Substitutions in a minibinder against a Chlamydiota universal stress protein

The target is a universal stress protein from Chlamydiota.

Target sequence: MYQTILVALDLVKTETCPVLKKARELQKLTGGKIHLIHVVEQFYTYDTPPYPFDLNEIQDQVIEAAEEKLGKVAEEFNVPESRRYVPVGSAKERILEAAQEIKADLIVVGSHSRQGISYLILGSTANGVLHGATCDVLAVRAQ

Starting binder sequence: GRIELSRTPDVVIYLEQVPPRGDPGRLRFQVTLERNGRAIIVLNIDDVPSLDDALAFAGRNFALLVEVLPDFRDPLREAIDRIERLRAAQ

Every structure here is a computer model, and the binding outcomes are predicted from those models, not measured.

What does p.Val42Phe/p.Ala88Trp do to the starting binder? Strand residue Val42 pairs its backbone with target Tyr44 and touches Tyr46, while helical Ala88 has no lasting target contact. The candidate is predicted to diminish binding. Phe42 keeps the pairing and reaches target Thr45, but binder Ala39 loses its backbone hydrogen bond to that threonine, perhaps displaced by the ring.

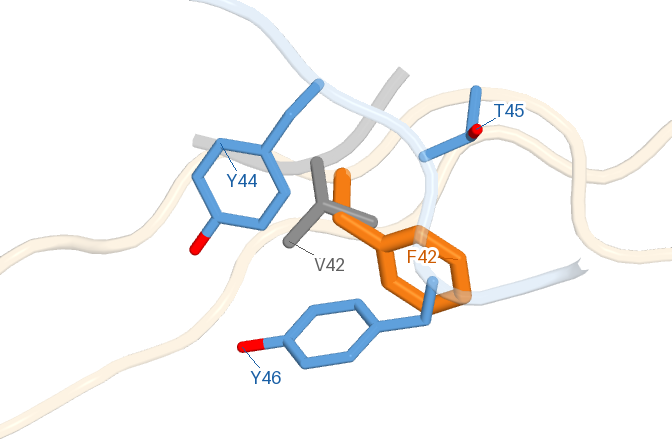
p.Val42Phe beside target Tyr44, Thr45 and Tyr46, with the old side chain gray, the new one orange and the target blue. Each close-up shows one of several predicted models, with close polar atoms joined by dashes; a bond that most other predictions lack is treated as absent in the text.

How about p.Arg38Asn/p.Ile41Met, on the same strand? Arg38 forms a salt bridge with target Asp47, and Ile41 rests against target Phe43. The pair is computed to be strongly unfavorable. No reliable bound arrangement emerges, so there are no contacts to interpret, though neutral asparagine cannot replace arginine's charge.

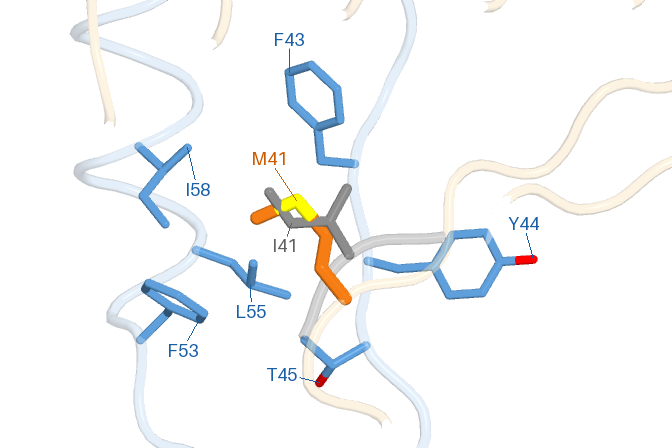
p.Ile41Met with target Phe43, Phe53 and Ile58.

What comes of p.Pro49Met/p.Arg60Ser? Loop residue Pro49 touches target Ile121, and Arg60, in the first helix, lies against target Asp10 and Val12. This candidate is predicted to boost binding and becomes the running best. Met49 meets target Asn127 and hydrogen-bonds through its backbone to Ser124, while Ser60 bonds to target Asp10. Replacing proline frees a backbone NH, which may help, though either substitution could be responsible.

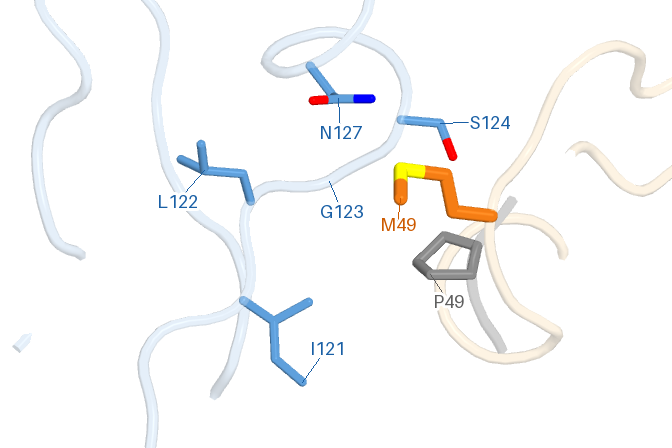
p.Pro49Met with target Ile121, Ser124 and Asn127.

Can the first helix take p.Asp52Glu/p.Leu65His? Asp52 only grazes target His112, while Leu65 sits against target Phe43. The combination is predicted to diminish binding sharply, and the model finds no trustworthy placement for the binder. A polar histidine may suit that aromatic neighbor poorly.

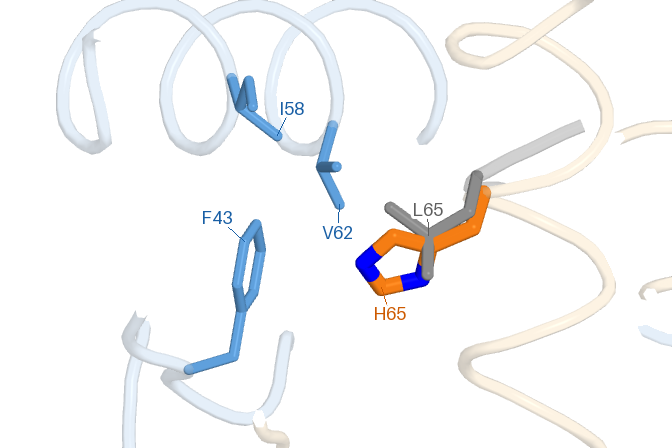
p.Leu65His with target Phe43, Ile58 and Val62.

What if the strand carries p.Val42Gln/p.Leu43Gly? Val42 lies along target Tyr44 and Tyr46, and Leu43 contacts target Phe43. The result is computed to be highly unfavorable. Gln42 hydrogen-bonds to target Tyr46, but Gly43 has no side chain to offer Phe43, and both the Arg38 salt bridge and the Ala39 hydrogen bond disappear. Flexible glycine may loosen the strand.

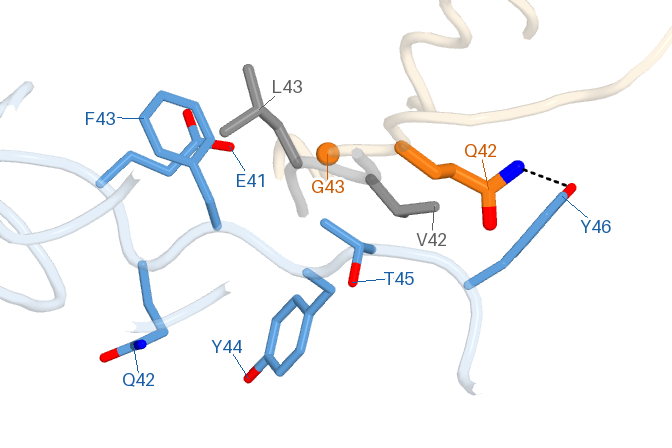
p.Val42Gln/p.Leu43Gly along target Glu41 through Tyr46.

How does p.Val42Ala/p.Leu64Met fare? Alongside the Val42 substitution, this replaces a helical leucine that touches target Val62, Ala65, Ala66 and Lys69. It is predicted to diminish binding. Ala42 keeps its backbone pairing but loses packing with target Tyr44, and Met64 retains only Ala66 and Lys69. The Ala39 hydrogen bond has vanished with every replacement of Val42, suggesting that valine holds the strand in place.

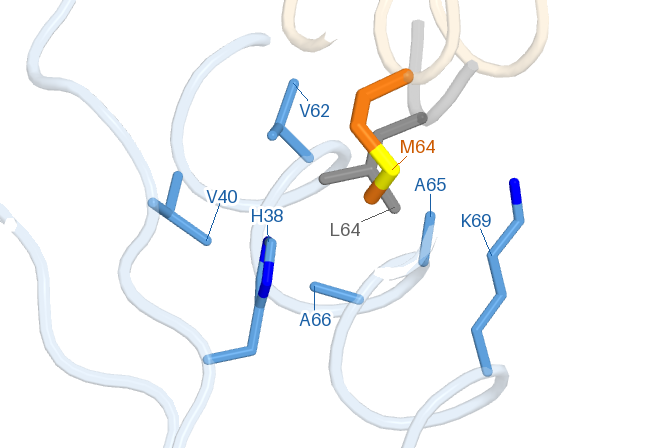
p.Leu64Met with target Val62, Ala65, Ala66 and Lys69.

And p.Glu67Asp/p.Val68Asn, farther along that helix? Glu67 makes a salt bridge to target Lys69, and Val68 leans on target Gln61 and Val62. A large loss of binding is predicted. Asp67 no longer holds any target contact, probably being too short, and polar Asn68 keeps Gln61 but leaves the hydrophobic Val62.

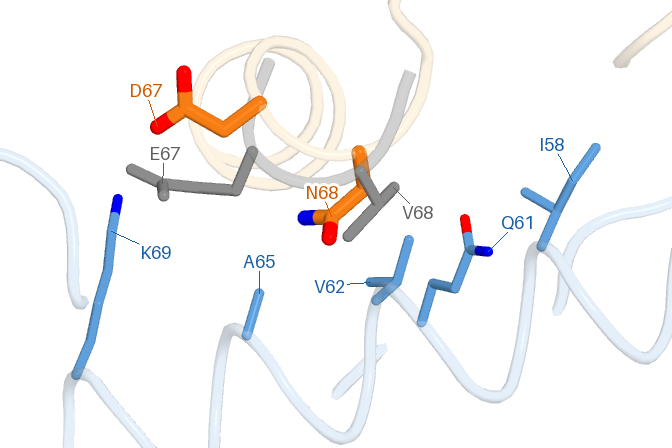
p.Glu67Asp/p.Val68Asn with target Gln61, Val62 and Lys69.

What happens with p.Leu43Ile/p.Phe57Ile? Strand residue Leu43 touches target Phe43, and helical Phe57 touches target Ala91. The candidate is computed to be favorable and takes over as the running best. Both isoleucines contact target Glu41, Ile43 keeps Phe43, and binder Asn61 gains a hydrogen bond to the Glu41 backbone. Isoleucine's preference for strands and the smaller side chain at 57 could each improve the fit.

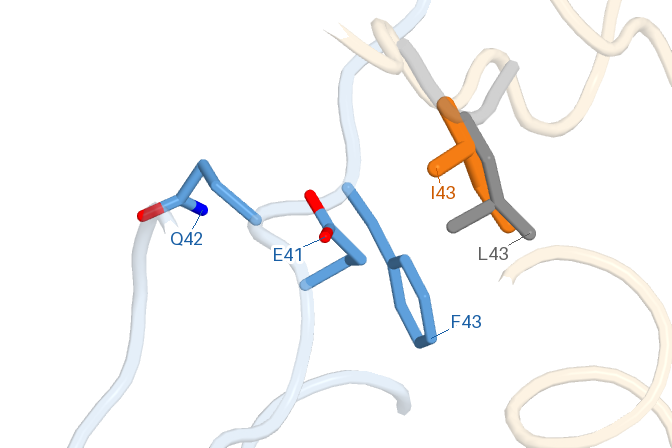
p.Leu43Ile with target Glu41, Gln42 and Phe43.

Does p.Ser60Arg/p.Gln90Asn matter? Helical Ser60 hydrogen-bonds to target Asp10, and the terminal Gln90 just brushes target Arg114. Predicted binding is essentially unchanged, and the running best stays. Arg60 forms a salt bridge with target Glu41 while the Asn61 hydrogen bond goes, possibly an even trade. This hints that Met49 contributed more than Ser60 to the earlier gain.

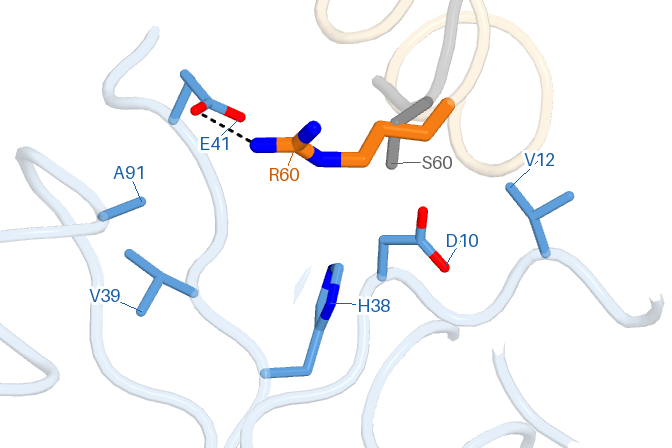
p.Ser60Arg with target Asp10, Val12 and Glu41.

What about p.Arg38Met/p.Ile43Glu? On the strand, Arg38 pairs with target Asp47, and Ile43 covers target Glu41 and Phe43. These substitutions are computed to be very unfavorable. Met38 shifts to target Pro49 and Pro50, giving up the salt bridge, while Glu43 leaves Phe43 and brings a negative charge near Glu41. Lost attraction and new repulsion probably both contribute.

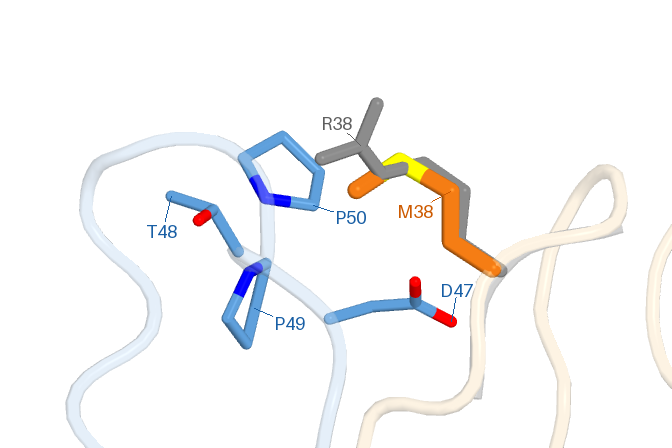
p.Arg38Met with target Asp47, Pro49 and Pro50.

Do the loops respond to p.Arg26Gln/p.Phe72Leu? Arg26 sits near the similarly charged target Lys92, and Phe72 touches target Phe53. The pair is computed to be about neutral and is not kept. Gln26 removes the charge conflict, while Leu72 loses hold of Phe53. The effects may cancel, or both may be minor.

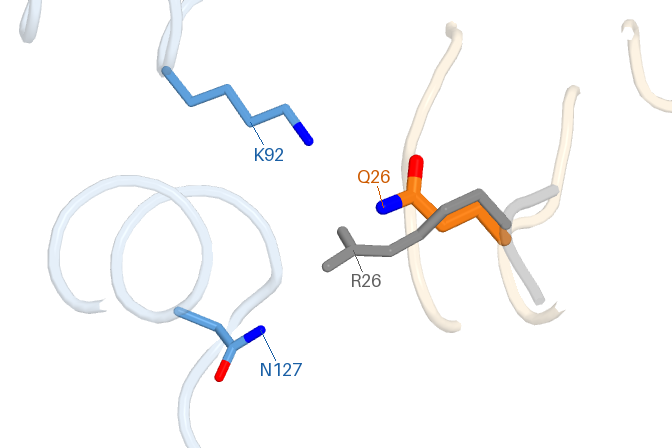
p.Arg26Gln with target Lys92 and Asn127.

What is the effect of p.Ile43Tyr/p.Asp47Tyr? Ile43 contacts target Glu41 and Phe43, and loop residue Asp47 forms a salt bridge with target Lys92. The tyrosines are predicted to diminish binding. Tyr43 keeps the same partners, but Tyr47 merely lies against Lys92. Losing that charge pair is a plausible cost, even though binder Arg21 finds a new one with target Glu93.

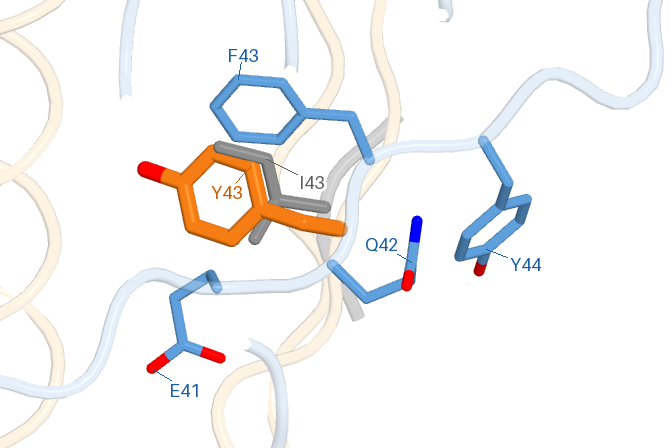
p.Ile43Tyr with target Glu41, Phe43 and Tyr44.

How does the helix handle p.Leu64Ile/p.Glu67Leu? Leu64 nestles among target Val62, Ala65, Ala66 and Lys69, and Glu67 pairs with that lysine. The outcome is computed to be markedly unfavorable. Ile64 picks up target His38 but drops Ala65 and Lys69, and uncharged Leu67 touches the lysine without a salt bridge. Both shape and charge seem to matter here.

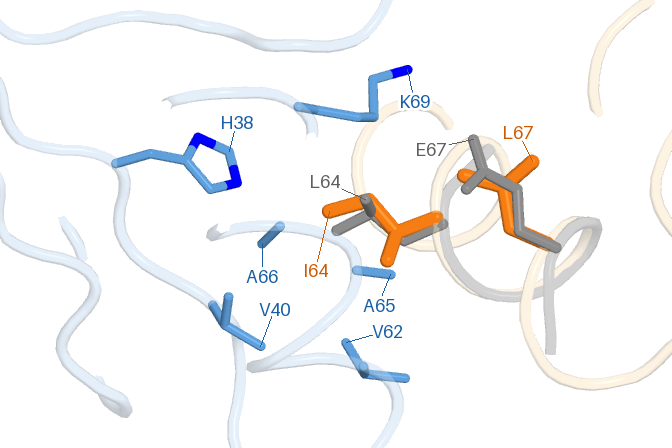
p.Leu64Ile/p.Glu67Leu with target His38, Val62, Ala66 and Lys69.

And if the helix instead carries p.Ile57Glu/p.Leu64Ile? Ile57 rests on target Glu41, and Leu64 again starts against the target helix. This is predicted to diminish binding greatly. Glu57 faces the like charge of Glu41, and Ile64 retains only target Val62. Repulsion is a likely factor, and isoleucine, which branches close to the backbone, again appears to fit less well than leucine.

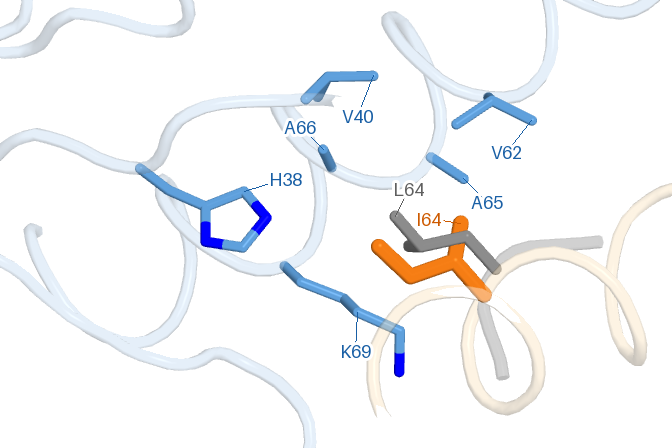
p.Leu64Ile with target Val62, Ala65, Ala66 and Lys69.

What follows from p.Arg26Lys/p.Asp53Glu? Loop residue Arg26 neighbors target Lys92, while helical Asp53 touches target Gly123 and hydrogen-bonds to Ser124. The candidate is computed to be unfavorable. Both new residues preserve those relationships, but binder Met49 loses its hydrogen bond to Ser124, and Val48 its contact there. The longer glutamate may push the adjacent loop away.

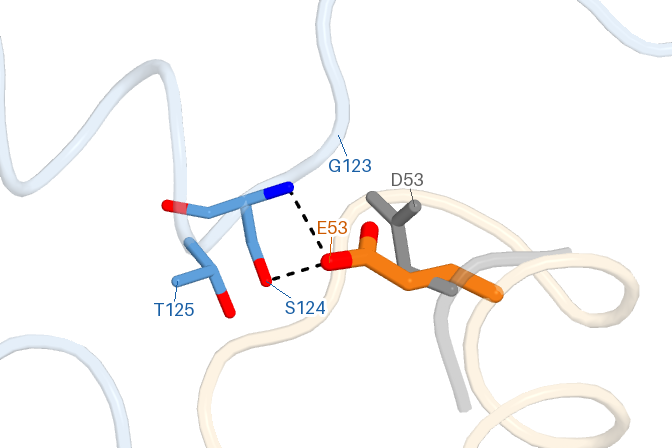
p.Asp53Glu with target Gly123, Ser124 and Thr125.

Where does p.Leu65Glu/p.Phe72Trp lead? Helical Leu65 spans target Phe43 and Val62, and loop residue Phe72 meets target Phe53. It is predicted to diminish binding steeply. Glu65 keeps only Phe43, and Trp72 makes no stable contact. As with histidine earlier, a polar side chain at 65 probably suits this hydrophobic patch poorly.

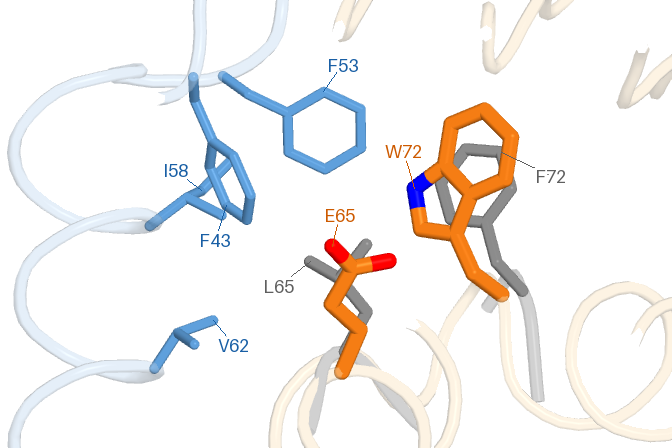
p.Leu65Glu/p.Phe72Trp with target Phe43, Phe53 and Val62.

How about p.Ile43Tyr/p.Met49Glu? Ile43 adjoins target Glu41 and Phe43, while loop residue Met49 lies across target Gly123, Ser124 and Asn127. Together they are computed to be unfavorable. Glu49 keeps the backbone bond and adds a hydrogen bond to Asn127, but loses packing with Gly123 and Ser124. That may be the cost, although Tyr43, with unchanged partners, appears in both this setback and an earlier one.

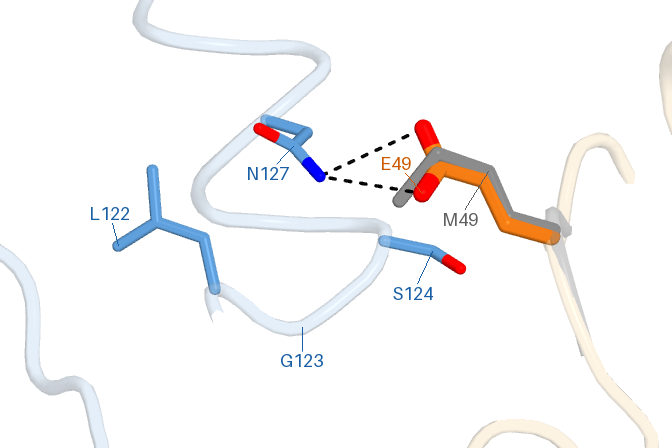
p.Met49Glu with target Gly123, Ser124 and Asn127.

What does p.Ile45Leu/p.Ala58Val bring? Neither Ile45 on the strand nor Ala58 in the helix has a persistent target contact. The pair is predicted to boost binding, making it the running best. Leu45 reaches target Glu41, and binder Arg38 gains a hydrogen bond to the backbone of target Pro50. Val58 stays off the target, so any contribution from it is probably indirect.

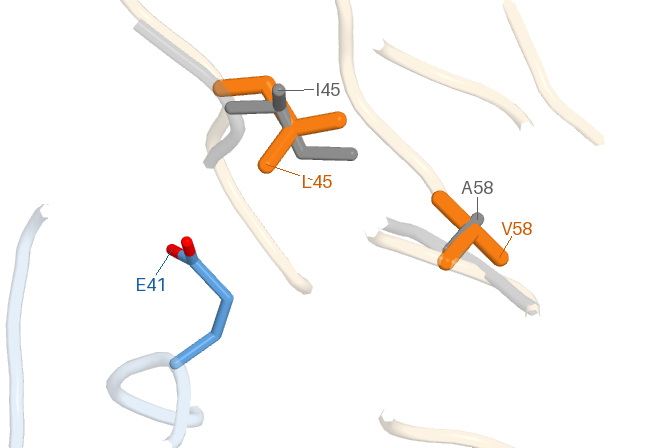
p.Ile45Leu/p.Ala58Val with target Glu41.

How does the strand take p.Ile40Pro/p.Asn44Leu? Ile40 touches target Phe53, while Asn44 lies against target Tyr44 and hydrogen-bonds to Tyr46. The candidate is predicted to diminish binding. Pro40 trades Phe53 for contacts with target Thr45 and Tyr46, Leu44 cannot make the side-chain hydrogen bond, and Arg38 loses its salt bridge. Proline may distort the strand enough to move that arginine.

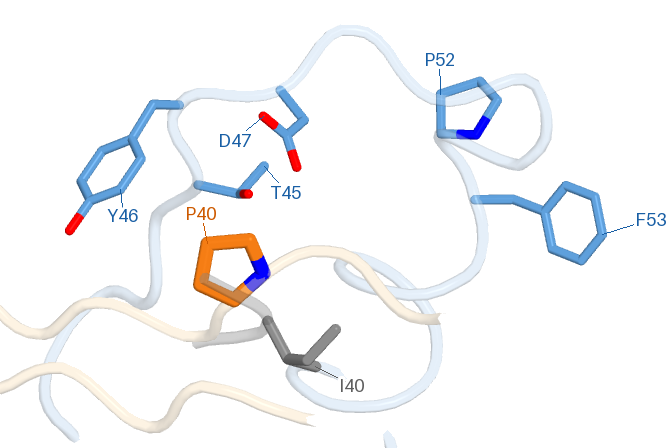
p.Ile40Pro with target Thr45, Tyr46 and Phe53.

The overall best design carries p.Leu43Ile/p.Ile45Leu/p.Pro49Met/p.Phe57Ile/p.Ala58Val/p.Arg60Ser. It is predicted to bind far better than the starting design, with a confidently modeled interface.

Final binder sequence: GRIELSRTPDVVIYLEQVPPRGDPGRLRFQVTLERNGRAIIVINLDDVMSLDDALAIVGSNFALLVEVLPDFRDPLREAIDRIERLRAAQ

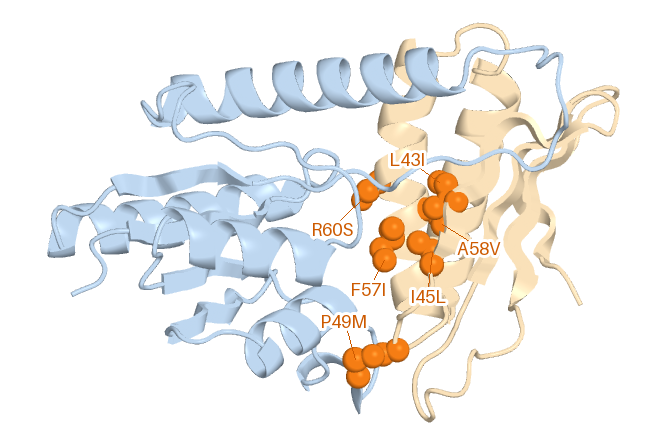
The final complex, with the target pale blue, the binder pale orange and side chains that differ from the start as orange spheres.

For this target, the predictions favor a binder strand paired with target Tyr44 and Thr45, with valine at binder position 42 and aliphatic residues at 40, 41, 43 and 45. On the binder helix, they favor Leu64, Leu65 and Val68 around target Val62, with Leu65 also meeting Phe43. Binder Arg38, Asp47 and Glu67 supply opposite charges to target Asp47, Lys92 and Lys69, respectively, while binder Met49 and the short Asp53 hold target Ser124. Binder position 60 appears to accept serine or arginine.

Because substitutions came in pairs, individual effects remain inferences. Still, the predictions argue against acidic residues at binder positions 43 and 57 beside target Glu41, polar residues at 65 and 68, glycine or proline in the pairing strand, and shortening or neutralizing the side chains that form those salt bridges.